# Refining a minibinder against a Planctomycetota glycosyltransferase

Target glycosyltransferase, possibly a single domain: MRVAHVITRMILGGAQENTLLTCEDLLRIHEDDVLLVTGPPLGPEGSLLERAQAHQVPLAMIPSLRREVHPWHDVVAYRHIRRVIEGFRPDVVHTHSAKAGILGRAAATAAHVPAIATGC

Starting 66-residue minibinder: QSLLNMSAEEKDAYVNKRLETMDLQLAQTMAMLMDAALERGKYGSASKKQIKSFKKKFEARAKELQ

Structure prediction before any mutation:
């Protein structure tokens, strides 16, 4: 099964750690193809990107995907997420957080992804 | 293209250019984001007036694409 996880940022936090653990388990235990789609880990909370890389979790970076609402950033982020989804061809897109949820679901719907799930 | 230091006029021109190529899903999603920003009072670097203007543009574009 091909699974894409879309989350706004991979900072140190419970939800982000759970997302990363899920990706690691899908990759290692279930022999699934996984892709973690995320924006830059901006802010003071730190980054889980180094752990994702160390555990060989495939990453797609969306530089314009930010927590704050910015119409120009958000249009660019949507188009980038959609291109990544179309290229990866997931069976499932799983979205986490508010911004990634809104943009990720719209992009996955436009890309005709068979199943779209919301985290938490 | 620098996303950090765009003037209000540059932001408006950027969004207007993107209106011509966006699909229905994006137009509807952007209108929803503008509503959420207005409801919460969080605009990033855009003004409240700009967000209201962008909302109307995205809504009009969504109607054109339906």
């Amino acid at each position: 099964m091909r699974v894409a996880h879309v989350i706004t940022r991979m900072i140190l936090g419970g939800a982000q750690e759970n997302t990363l653990l899920t990706c690691e388990d899908l990759l290692r235990i279930h022999e699934d193809d996984v892709l973690l789609v995320t924006g830059p880990p901006l802010g003071p909370e730190g980054s889980l990107l180094e752990r994702a890389q160390a555990h060989q979790v495939p990453l797609a970076m969306i530089p314009s995907l930010r927590r704050e609402v910015h119409p120009w950033h958000d249009v660019v982020a949507y188009r980038h997420i959609r291109r990544v989804i179309e290229g990866f061809r997931p069976d499932v897109v799983h979205t986490h957080s508010a911004k990634a949820g809104i943009l990720g679901r719209a992009a996955a719907t436009a890309a005709h992804v068979p199943a779209i799930a919301t985290g938490c | 293209q620098s996303l950090l230091n765009m003037s209000a006029e540059e932001k408006d021109a950027y969004v207007n250019k993107r209106l011509e190529t966006m699909d229905l899903q994006l137009a509807q999603t952007m209108a929803m984001l503008m509503d959420a920003a207005l409801e919460r009072g969080k605009y990033g670097s855009a003004s409240k007036k700009q967000i209201k203007s962008f909302k109307k543009k995205f809504e009009a574009r969504a109607k054109e694409l339906q």

The site is mostly helical. On the target, P71, W72, V75, V76 and Y78 form a largely nonpolar surface alongside charged D74, R79 and R82. Target I102, L103, A106 and A110 extend it, and a loop contributes P63, S64, R66, V69 and H70.

All structures and binding outcomes here are computed, not measured. Each step mutates the incumbent, the best binder so far. Mutated residues always belong to the binder, and their contact partners to the target.

## 1. R18→L

R18, in the binder's first helix, only grazes target V75. With leucine, the modelled interface improves, and the variant becomes the incumbent. L18 rests against target W72 and V75, a nonpolar patch that probably suits it better than a charged arginine.

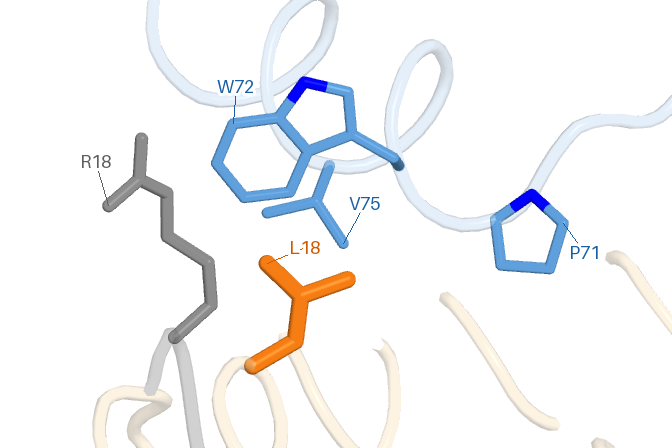
R18→L beside target P71, W72 and V75, with the old side chain gray, the new one orange and target residues blue. Dashes in these pictures mark polar contacts in a single prediction; the text goes by what most predictions agree on, which may be fewer bonds.

## 2. L4→F/L18→F/M34→E

L4 brushes target H70, L18 meets W72 and V75, and M34 contacts V69. Computed binding goes down sharply. Both phenylalanines find partners, but E34 lands near target D74, and binder D23 loses its salt bridge to target R82. Repulsion between the acids may contribute.

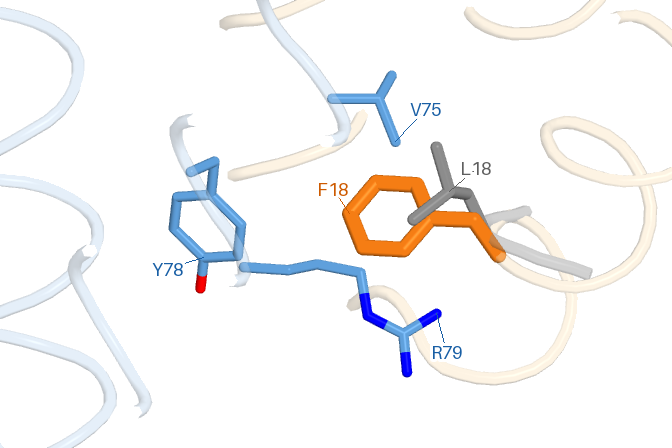
L18→F near target V75, Y78 and R79, with the old binder overlaid on the new pose.

## 3. M30→L/M34→K/R40→Y

In the second helix, M30 lies against target P71, D74 and V75, M34 meets V69, and R40 skims A98. The variant underperforms badly in silico. It adopts no reliable pose, leaving no contacts to explain the loss.

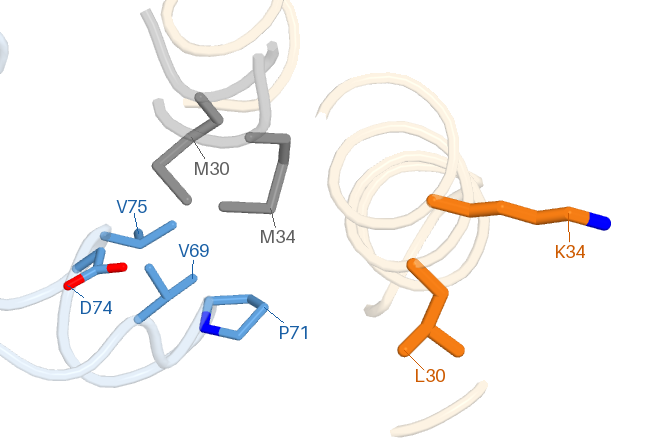
M30→L/M34→K overlaid on the earlier pose, with target V69, P71, D74 and V75.

## 4. L18→A/F58→W

L18 covers target W72 and V75, while F58, in the third helix, contacts P71. The pair is predicted to destabilize the complex. W58 reaches target V75, but A18 hardly touches V75 or R79, suggesting that alanine is too short to replace leucine's packing.

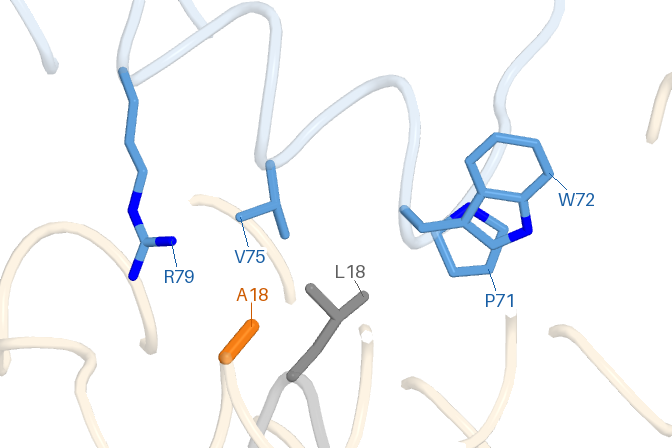
L18→A with target P71, W72, V75 and R79.

## 5. L18→E/Q25→E

L18 sits on target W72 and V75; Q25 contacts A110 and hydrogen-bonds to the A106 backbone. Computed binding goes up substantially, and both mutations are kept. E18 retains target V75 and forms a salt bridge with R79, while E25 lies against A106 and T109. Glutamate plausibly suits position 18 by combining a nonpolar stem with an acidic tip, though either mutation could drive the gain.

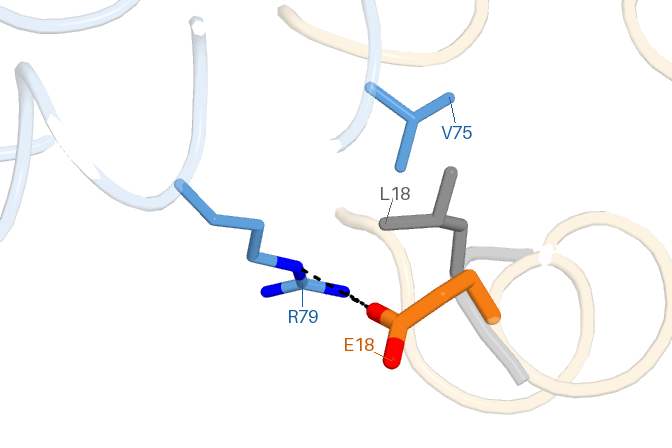
L18→E with target V75 and R79, the old binder overlaid on the new pose.

## 6. F58→L

F58 now leans on target V75. The modelled interface deteriorates. L58 holds no lasting contact, and the bridge from binder D23 to target R82 disappears. The larger ring may both reach the target and brace the binder's position.

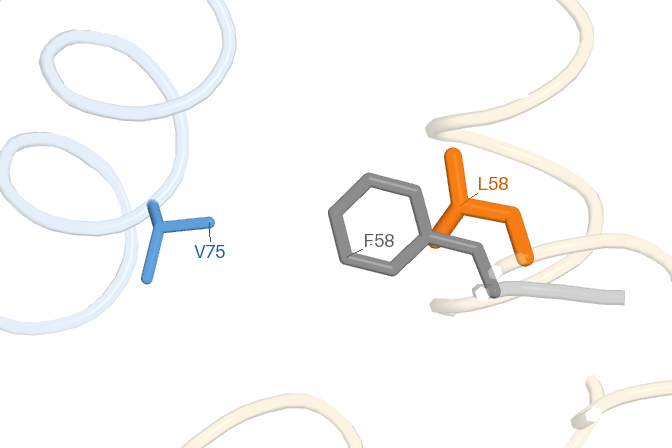
F58→L beside target V75.

## 7. T21→D/D23→T/M32→K

T21 grazes target R79, D23 pairs with R82, and M32 contacts I102. Computed binding is essentially unchanged, so the incumbent stays. D21 and K32 have no stable partners, and T23 only brushes target Y78 and R82. The R82 bridge appears dispensable here.

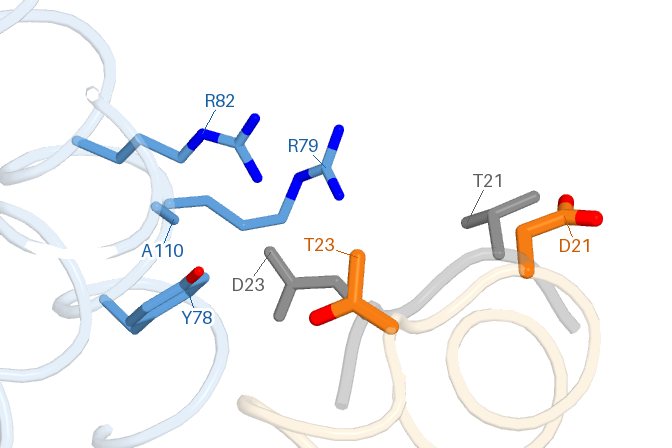
T21→D/D23→T with target Y78, R79, R82 and A110.

## 8. L3→T/D23→P/Y43→N

Among these loop residues, L3 contacts target W72, D23 bridges to R82, and Y43 skims V69. The variant performs about equally in silico and is set aside. T3 keeps target W72, while P23 and N43 make only glancing contacts. A new hydrogen bond from binder Y14 to target R79 may offset the lost bridge.

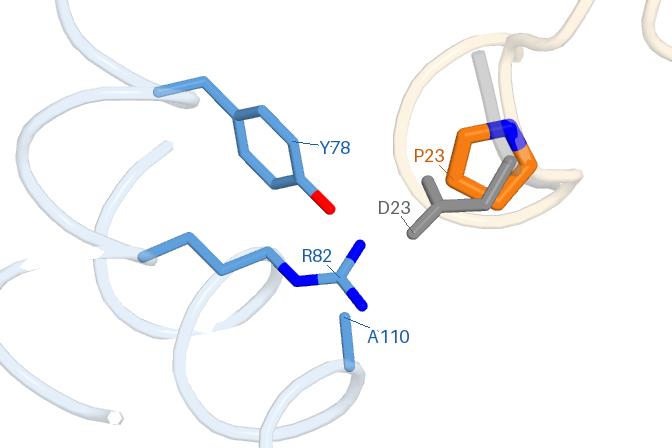
D23→P with target Y78, R82 and A110.

## 9. D23→R/F54→I

D23 pairs with target R82, and F54 rests on P71. The modelled interface deteriorates severely, with no dependable pose. Since neutral replacements at 23 were tolerated, a positive charge facing target R82 is one suspect, but F54→I could also be responsible.

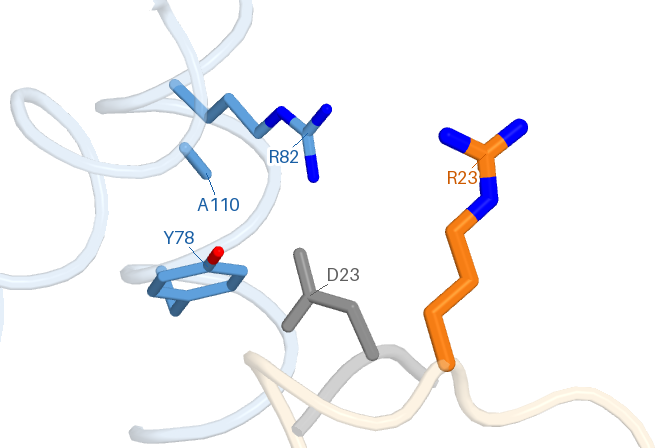
D23→R with target Y78, R82 and A110.

## 10. L3→M/K11→R/L26→A

L3 and K11 both contact target W72, and L26 meets Y78. This variant outperforms the incumbent in silico and replaces it. All three positions keep their partners, M3 also reaches target V76, and binder M22 and M30 gain V75 and Y78, respectively. Broader nonpolar coverage may explain the joint benefit.

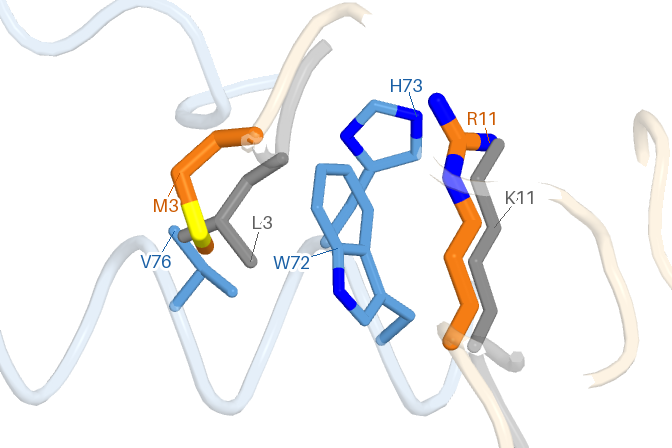
L3→M/K11→R with target W72, H73 and V76.

## 11. M6→L/R11→H/L33→A

M6 and R11 lie against target W72, while L33 nestles among V69, D74, K99 and I102. Computed binding drops steeply, and no trustworthy pose emerges. Shortening the well-connected L33 could leave a cavity, although the other mutations may matter too.

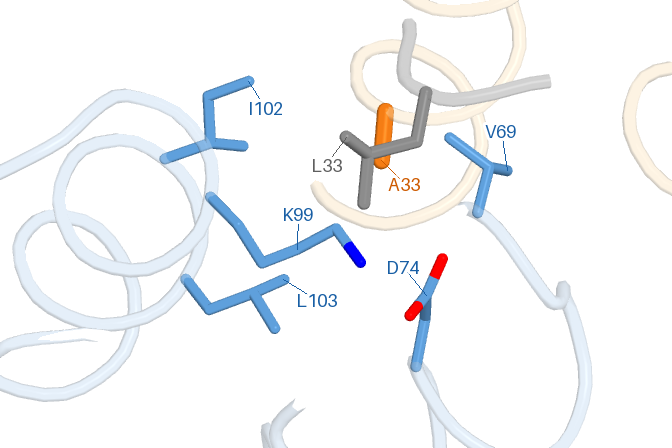
L33→A with target V69, D74, K99, I102 and L103.

## 12. M30→L/F54→G/F58→Y

M30 touches target D74, V75 and Y78; F54 meets P71, and F58 meets V75. The modelled interface holds level, and the incumbent remains. L30 keeps target D74 and V75. G54 nearly loses P71, but Y58 settles against that proline and hydrogen-bonds to its backbone, perhaps compensating.

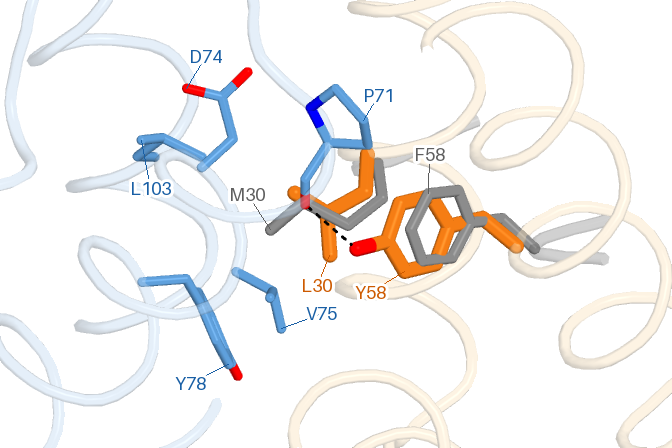
M30→L/F58→Y with target P71, D74, V75, Y78 and L103.

## 13. M3→P/E18→R/M32→V

M3 covers target W72 and V76, E18 engages V75 and R79, and M32 contacts I102. These mutations are predicted to destabilize the complex greatly. The binder docks differently, with R18 against target L21 and salt-bridged to target D25. Reversing the charge opposite target R79 may disfavor the original site.

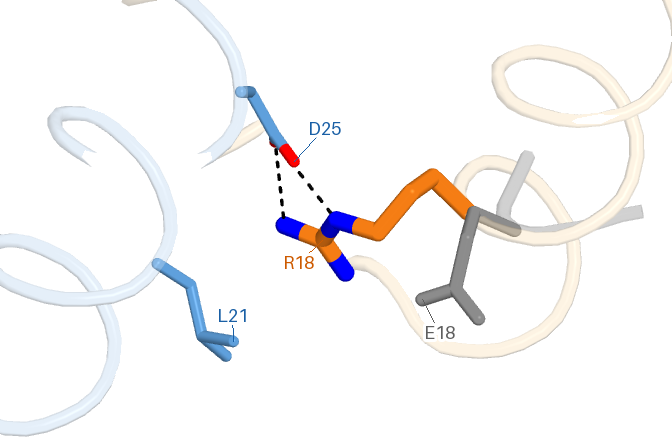
E18→R with target L21 and D25, the old binder overlaid on the new pose.

## 14. R11→A/E18→D/F54→A

R11 contacts target W72, E18 engages V75 and R79, and F54 sits on P71. In silico, the variant underperforms by a wide margin. The shorter residues keep all those partners, salt bridge included, although binder D23 loses a hydrogen bond to target Y78. The contacts explain little of so large a loss.

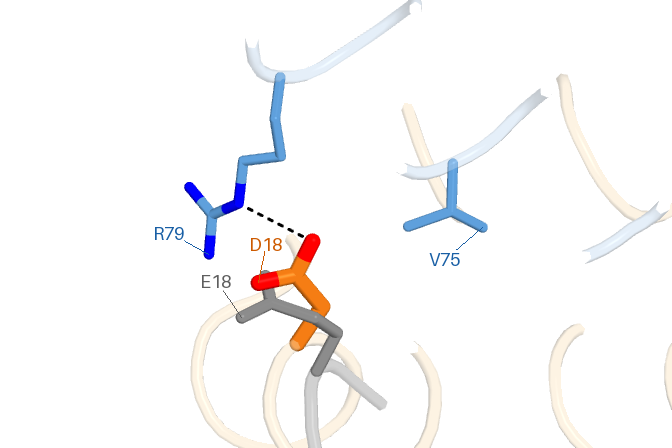
E18→D with target V75 and R79.

## 15. R11→Y/E25→N/A46→K

R11 rests on target W72, E25 on T109, and A46 on H70. Computed binding goes down. Y11 spreads over target W72, H73 and V76 and hydrogen-bonds to H73, but binder M3, M6 and Y14 lose their packing against W72. The ring may displace its neighbors, while N25 and K46 offer little contact.

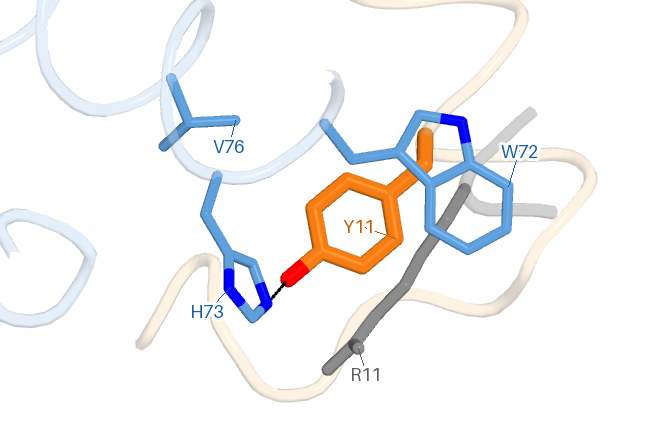
R11→Y with target W72, H73 and V76.

## 16. T29→F/M30→Y/M32→N

T29 contacts target I102 and A106; M30 meets D74, V75 and Y78; M32 touches I102. Together the mutations are predicted to stabilize the complex, and all are carried forward. In a shifted pose, F29 spans target Y78, I102, L103 and A106, Y30 covers V75 and Y78, and N32 has no steady partner. The aromatic rings plausibly fill this nonpolar surface more fully.

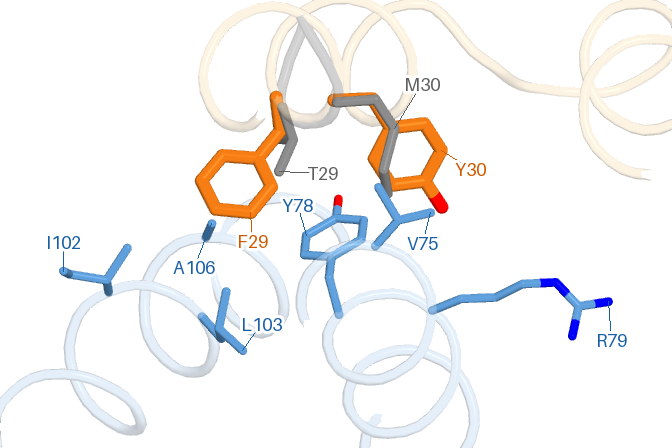
T29→F/M30→Y with target V75, Y78, R79, I102, L103 and A106, the old binder overlaid on the new pose.

## 17. S45→N

Loop residue S45 makes a backbone hydrogen bond with target H70. Computed binding hardly moves, and serine stays. N45 only brushes H70, suggesting that the bond contributes little.

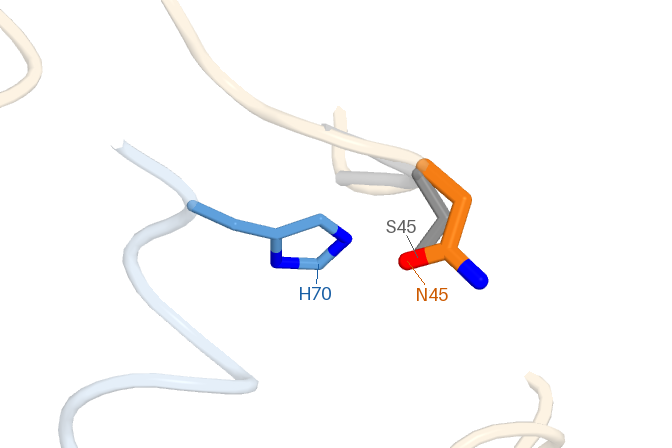
S45→N beside target H70.

## 18. L4→Y/M6→K

L4 lies against target P63, S64 and H73, and M6 against W72. The modelled interface deteriorates markedly. Y4 adds hydrogen bonds to target R66 and the backbone of P63 and S64, yet K6 and binder F54 lose W72. The new loop bonds apparently fail to repay the lost packing.

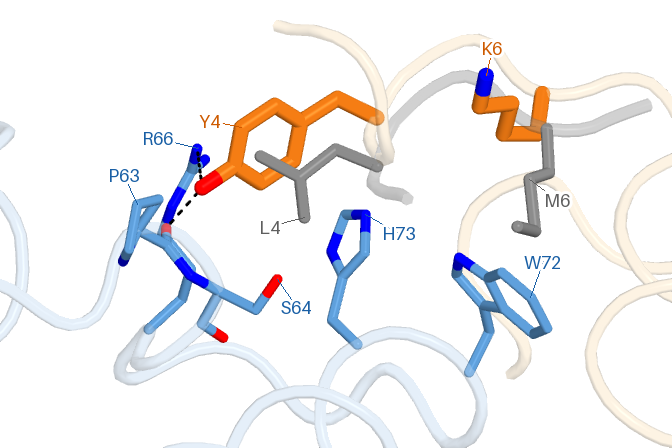
L4→Y/M6→K with target P63, S64, R66, W72 and H73.

## 19. M3→I/E18→L

M3 contacts target V76 and makes a backbone hydrogen bond with W72; E18 pairs with R79. The variant heavily underperforms in silico and finds no reliable pose. Leucine was preferred to arginine in step 1, but here it removes a salt bridge, a possible cause alongside the branched isoleucine at position 3.

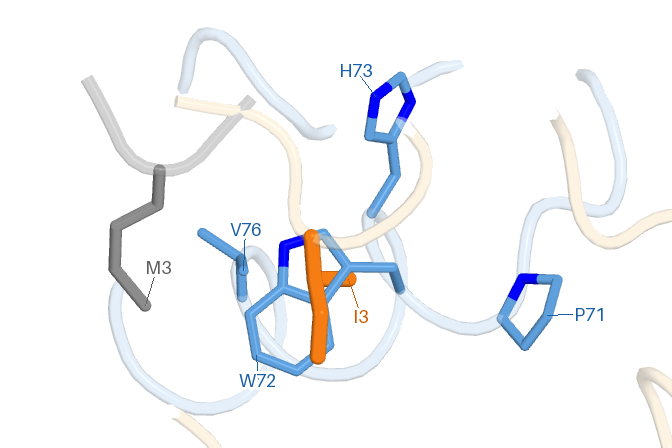
M3→I overlaid on the earlier pose, with target P71, W72, H73 and V76.

## The final design and what the target favors

The best design comes from step 16 and far outperforms the start in silico. It carries L3→M/K11→R/R18→E/Q25→E/L26→A/T29→F/M30→Y/M32→N.

Final sequence: QSMLNMSAEERDAYVNKELETMDLEAAQFYANLMDAALERGKYGSASKKQIKSFKKKFEARAKELQ

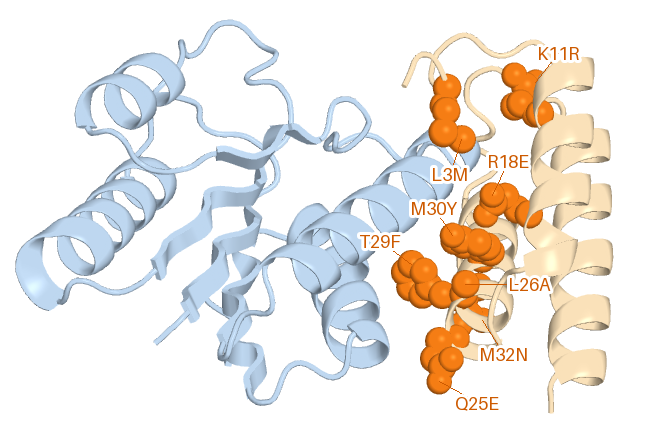
The final complex, with the target pale blue, the binder pale orange and side chains that differ from the start as orange spheres.

The predictions favor a binder that surrounds target W72 with long or nonpolar side chains, here M6, R11, Y14, V15 and F54, with M3 reaching target V76. They favor glutamate at binder position 18, opposite target R79, and aromatic rings at 29 and 30 against target V75, Y78, I102, L103 and A106. Leucine at binder position 33 and an aromatic ring at 58 appear worth keeping, while positions 23 and 45 tolerate some neutral replacements. Most of these preferences are inferred from combined mutations.

The predictions disfavor variants that put positive charges opposite target R79 or R82, place an acid beside target D74, or shorten several interface side chains at once. They also disfavor trading the packing around target W72 for extra hydrogen bonds.